# Changing a nanobody at its interface with YbeY

The starting design is a 122-residue nanobody that sits across the strands and a neighboring helix of its target, endoribonuclease YbeY from an unclassified Nitrospirota bacterium. All structures and binding effects here are computed, not measured.

Target: MPVVLQNRQRVVALDRVWLRRTAEAVLSAARADDAELSLVLVSDRRMRALNRRYRKKDRATDVLAFPLTPSYTLPPRGGGKGEGTRPSSPPMLLGDVVISVPTARRQAAELGHGLREELRRLLVHAVLHLMGYDHERGPRDAALMARKEQAILKALGGRVRVGVQE

Starting nanobody: EVQLVESGGGLVQPGGSLRLSCAASGFTISDYFMSWVRQAPGKGLEWIGRIFIDGFLLYNPSLESLVTISRDNSKNTLYLQMNSLRAEDTATYYCARHGGYSGRGRSGRSYWGQGTTVTVSS

A model of the two together, with the target as the first chain:
């Protein structure tokens, strides 16, 4: 079940094979193996336009996520499920992740790691948003999402390769 | 109050064309990210394409040469034009309003129509 990758920017050269495989690995680690993800790579100009229209902020940001499927599944917080929400077959459509690659490159430099590591982190963050996690709802939700992010990053190998030995 | 009603489905012969409509009510269609999605019998959901608020179109690359999405804001309606239809295009076709976006606590609830069935058969 594929990642549909569309590169709509030419500012930063990208390894599309690596990026597709990385996104697929993120989906697998998030237990969304059969989901389809649309991943769109854009420039700062396009991201600024999207961010202005959706967030009312006239500036680029690193990533936006646009879920298509109703709240896919969050892990139950207390068990005891009734018939209230019947899990459907895993949807083939999780939604869209839109990344500004020039912004990601600048953030990677500021954080002292490579672009590949930054893209991995942004993909994990965005996929969790598509699945219904939201770190802006309060401290508990932020902690939950952070723990899940860390678990997924660890499952993907955990090592920082670019800009750091080993 | 939010409703999406697809129409225009039916029986069509191979090689034919069909235009589907999605009439929206309870919201302004140009304020949201909208999609067309289909589900063939016994298969999972397959996205067809989507239109961003600013009119930017993004298609599933495997379908891009066969379909065209358009929007008429005065009628609050989304359209899907399909050409050169084949038996494998038999499916229920849905339009959907995408949920929220990153950064806010809005749950991002998506809304789907009931679907319109297209059957491609001789």

Numbering is sequential along each chain, not by antibody convention. In the binder's CDR2, R50 and D54 form salt bridges with target D96 and R46, respectively. Binder F52, I53 and F56 lie against the helix, while binder L58 meets target Q6 and V40 on the strands. CDR1 touches target Y54, F66 and D96, CDR3 follows the target from A65 to L68, and the framework gathers around target L93.

## 1. S110P

Where does the S110P mutant stand relative to the starting design?

Result: Ahead in predicted binding, so it becomes the parent sequence, the design on which further changes are made. In CDR3, serine only grazes target L68, T69 and P70, whereas proline rests against L68. The nanobody shifts, and its framework reaches target P87 and S89. Proline's rigid, nonpolar ring may brace CDR3 against the leucine.

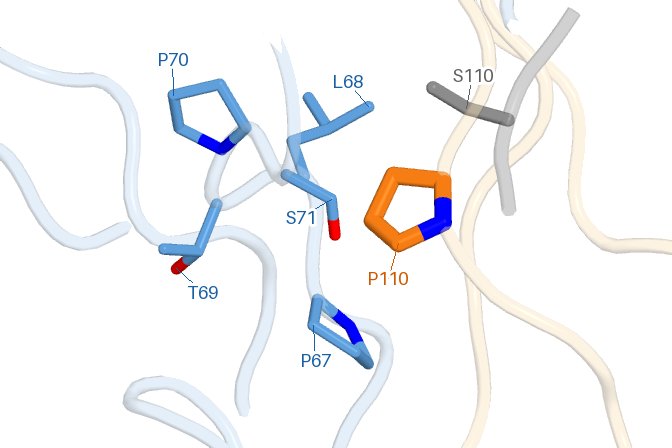
S110P near target P67 to S71, with the old side chain gray, the new one orange and target residues blue. Each close-up shows one of several predicted models, with close polar atoms joined by dashes; the text follows the consensus of the predictions, so the two can differ.

## 2. R50Y

Does R50Y retain less predicted affinity than the parent sequence?

Result: Yes, far less. This CDR2 arginine pairs with the negative charge of target D96, which neutral tyrosine cannot do. The mutant has no reliable modelled placement, so blaming the missing salt bridge is an inference.

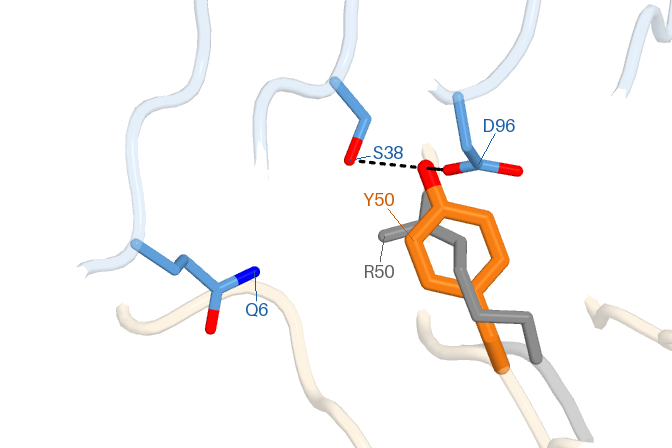
R50Y beside target Q6, S38 and D96.

## 3. I53W

Good or bad for binding: I53W?

Result: Very bad, by prediction. The CDR2 isoleucine leans on target R53 in the helix. Tryptophan may be too bulky there, but the mutant's position is too uncertain to show it.

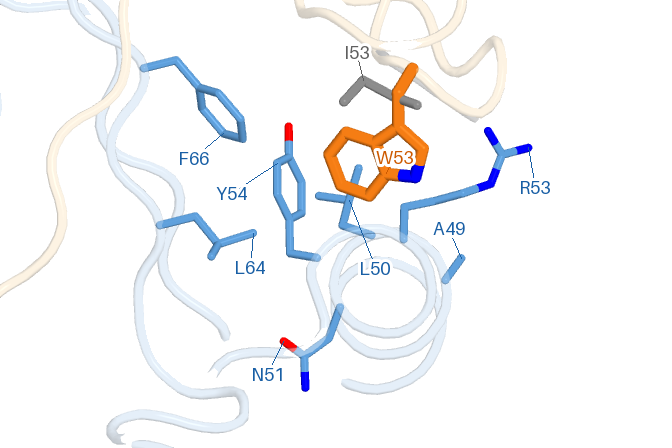
I53W laid onto the earlier design's pose, near target L50, R53, Y54 and F66.

## 4. R109Y

With R109Y, is binding tightened or loosened?

Result: Seemingly neither, as modelled, and the change is not kept. The CDR3 arginine only brushes target E83, and tyrosine finds no lasting partner, suggesting that this position contributes little.

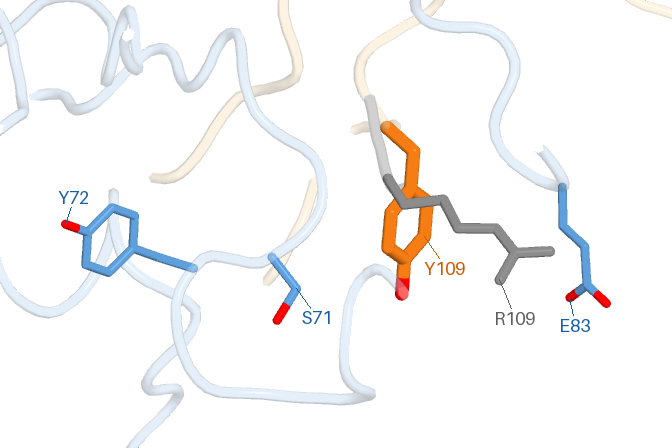
R109Y near target S71, Y72 and E83.

## 5. F56W

If we introduce F56W, should we expect the binder to improve?

Result: Yes, improvement is expected, and F56W joins the parent sequence. In CDR2, phenylalanine touches target R46, while tryptophan also reaches target R8 and V42. Its broader ring probably covers the valine and the arginine side chains better. Binder Y101 also gains contact with target R55.

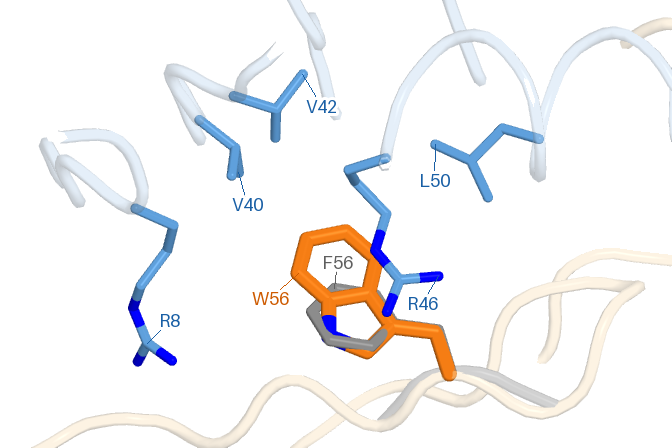
F56W among target R8, V40, V42, R46 and L50.

## 6. F52H

Where does F52H stand against the parent sequence?

Result: Behind it in predicted binding. The CDR2 phenylalanine lies against target L50 and V98, but histidine keeps only L50. Binder W47 also loses contact with target L37, S38 and L68. A smaller, more polar ring seems a poor match for this hydrophobic patch.

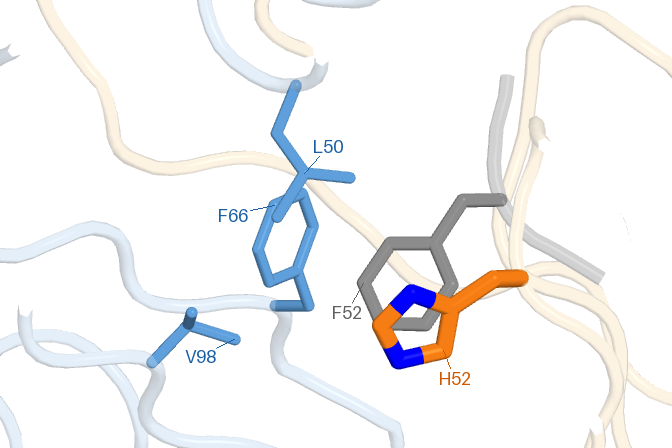
F52H beside target L50, F66 and V98.

## 7. L58W

Does L58W hold the target less well than the parent sequence?

Result: Yes, predicted affinity falls. The CDR2 leucine touches target Q6, R8 and V40. Tryptophan gives up R8 and hydrogen-bonds to target D96, while binder R50 loses its hydrogen bond to target S38. The large ring may disturb its neighbors more than the new bond repays.

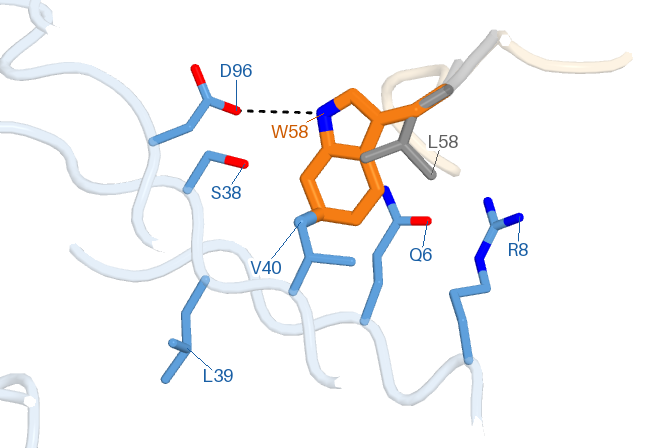
L58W near target Q6, R8, S38, V40 and D96.

## 8. Y111K

Is Y111K good or bad for binding?

Result: Neither, by prediction, so tyrosine stays. It lies along target G82, E83 and G84, whereas lysine at this CDR3 position makes no stable contact despite the nearby glutamate. That loop contact appears dispensable, though rearrangements elsewhere in CDR3 could compensate.

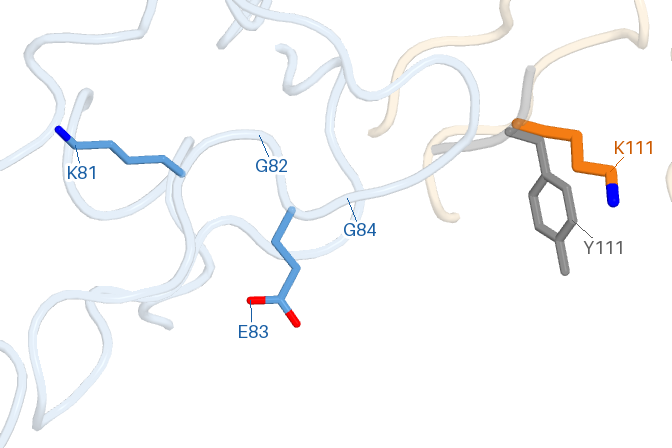
Y111K beside target K81 to G84.

## 9. P110L

Does P110L tighten or loosen binding?

Result: It loosens it, by the look of the model. In the parent sequence, this CDR3 proline now meets target L68, T69 and P70. Leucine loses T69, and the nanobody shifts. Being nonpolar is apparently not enough, and proline's backbone constraint may matter.

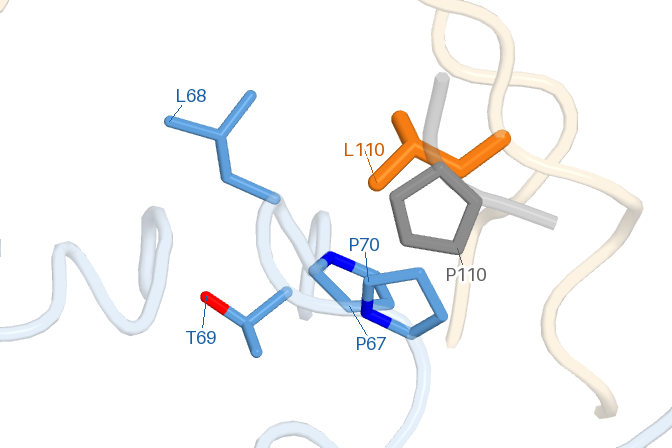
P110L against target P67 to P70.

## 10. W56E

Should we expect W56E to improve the binder?

Result: No, a steep decline is predicted. The CDR2 tryptophan covers target R8, V42 and R46, while the glutamate mutant cannot be placed with confidence. A negative charge might seem to suit two arginines, but broad packing probably matters more here.

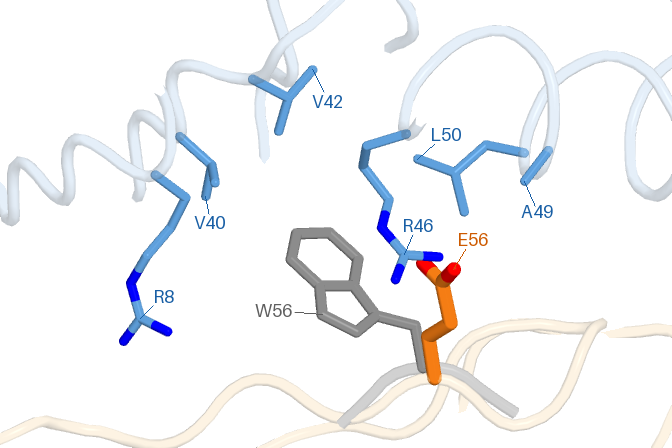
W56E laid onto the earlier design's pose, near target R8, V42 and R46.

## 11. R50Y with W56 present

Where does R50Y stand now that the parent sequence carries F56W?

Result: Behind again in predicted binding, though less severely. Tyrosine keeps the CDR2 arginine's hydrogen bond to target S38 and touches target D96, but the salt bridge is gone. This points to charge as arginine's key contribution.

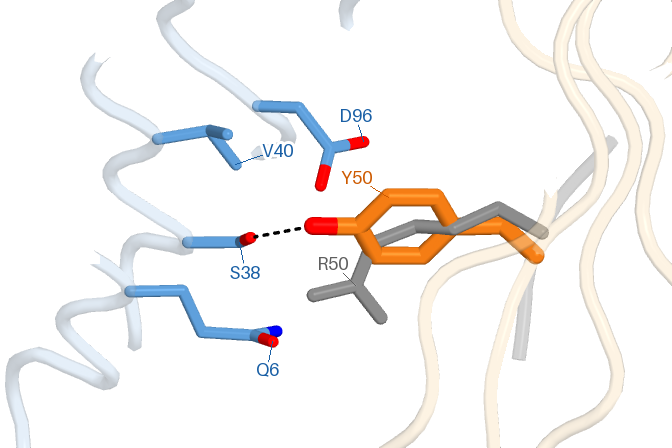
R50Y among target Q6, S38, V40 and D96.

## 12. L58F

Does L58F retain less predicted affinity than the parent sequence?

Result: Yes, it retains less. Like the CDR2 leucine, phenylalanine meets target Q6, R8 and V40, so local contacts do not explain the decline. The cost may lie elsewhere: binder F33 loses target D96, and binder W47 loses target L37 and L93.

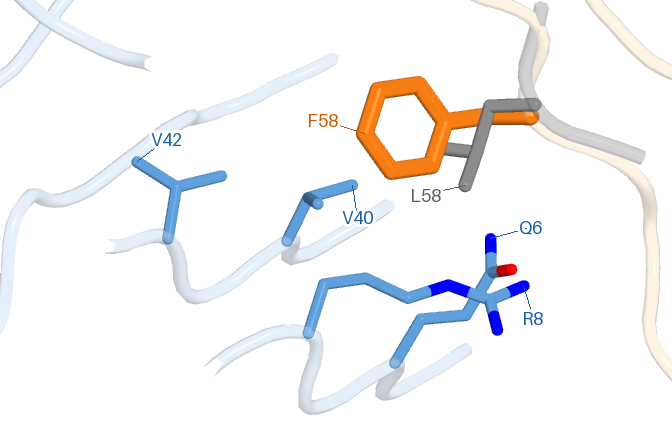
L58F beside target Q6, R8, V40 and V42.

## 13. G100F

Good or bad for binding: G100F?

Result: Neither, as computed, and glycine stays. Phenylalanine at this CDR3 position rests on target Y54 and F66, where glycine hardly reaches the surface. However, binder Y101 loses target Y54, so one ring may simply replace another.

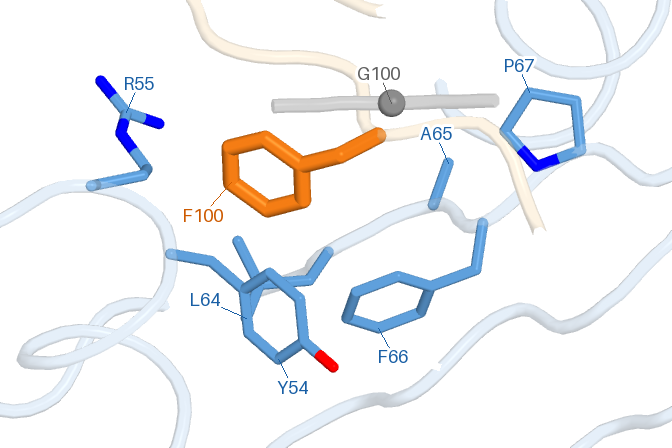
G100F near target Y54, A65, F66 and P67.

## 14. G103V

With G103V, is binding tighter or looser?

Result: Seemingly neither in the prediction, so the parent sequence stands. Glycine skims target Y54 and valine skims target K56, suggesting that this CDR3 position is peripheral.

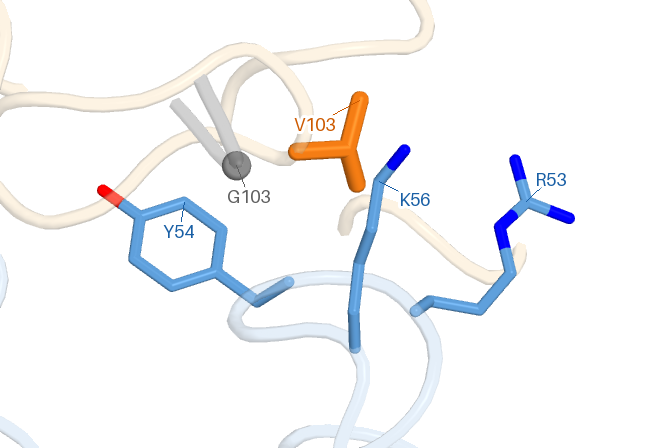
G103V near target R53, Y54 and K56.

## 15. L58Q

If we introduce L58Q, should the binder improve?

Result: No, a decline is expected. Glutamine keeps target Q6 and hydrogen-bonds to target S38, but loses leucine's contacts with target R8 and V40. Since both aromatic replacements also fall behind, this CDR2 site seems to prefer a medium-sized aliphatic side chain.

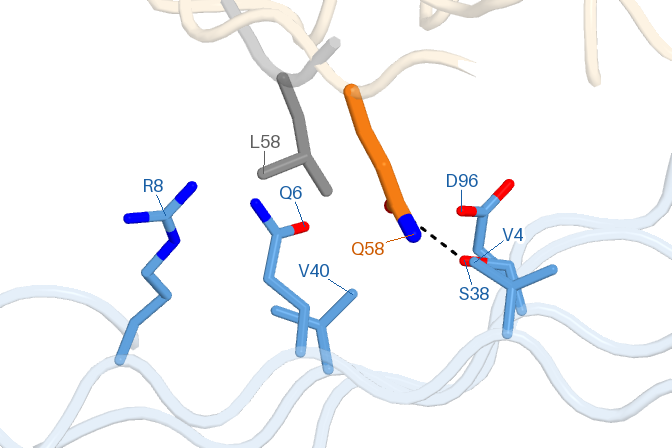
L58Q among target Q6, R8, S38 and V40.

## 16. P110M

Where does P110M stand relative to the parent sequence?

Result: Behind it in modelled binding. Methionine keeps target L68 and T69 but loses P70. The nanobody shifts, and binder W112 loses its hydrogen bond to the backbone of target L68. As with serine and leucine, CDR3 may miss proline's rigidity.

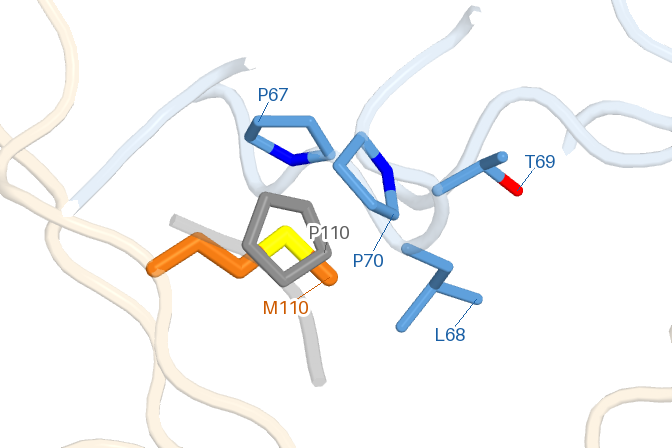
P110M against target P67 to P70.

## 17. F33L

Does F33L retain less predicted affinity than the parent sequence?

Result: No, it holds more, and the change is kept. In CDR1, leucine preserves phenylalanine's contact with target F66 but no longer touches target D96. Binder F52 gains target F66, and binder P110 gains target P67. The smaller side chain may let its neighbors settle closer.

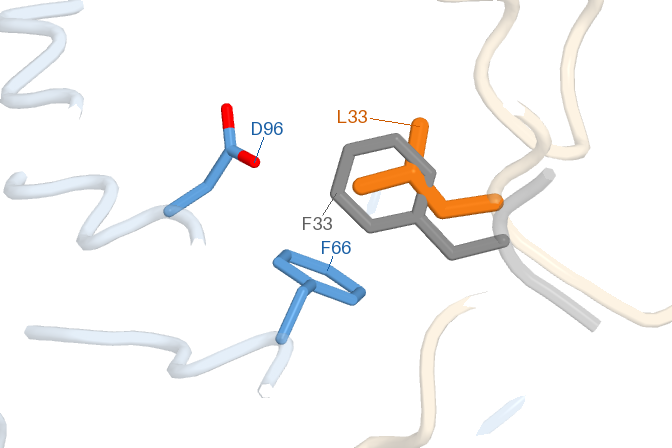
F33L beside target F66 and D96.

## What does this target want from a binder?

The best design overall is F33L/F56W/S110P, predicted to bind far better than the start, with a confidently modelled interface.

Final nanobody: EVQLVESGGGLVQPGGSLRLSCAASGFTISDYLMSWVRQAPGKGLEWIGRIFIDGWLLYNPSLESLVTISRDNSKNTLYLQMNSLRAEDTATYYCARHGGYSGRGRSGRPYWGQGTTVTVSS

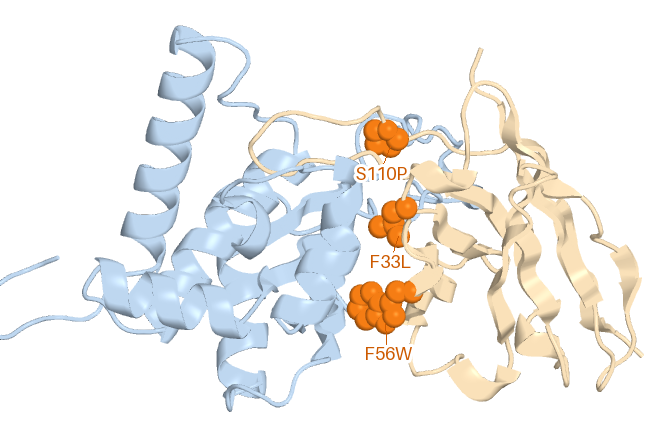
The final complex, with the target pale blue, the binder pale orange and the side chains of F33L/F56W/S110P as orange spheres.

The predictions favor a CDR2 that combines charge pairing with fitted nonpolar surfaces. They prefer arginine at binder position 50 for target D96, phenylalanine at 52 for target L50, F66 and V98, tryptophan at 56 for target V42 and R46, and leucine at 58 for target Q6 and V40. Outside CDR2, they favor leucine at binder position 33 against target F66 and proline at 110 against the loop around target L68. The salt bridge from binder D54, the CDR3 backbone hydrogen bonds and the framework contacts with target L93 also appear in the final interface, though no mutant isolates them.

In the binder, the predictions argue against removing the charge at 50, placing polar residues at 52, 56 or 58, adding aromatic bulk at 53 or 58, and replacing proline at 110. The changes tried at 100, 103, 109 and 111 make little predicted difference.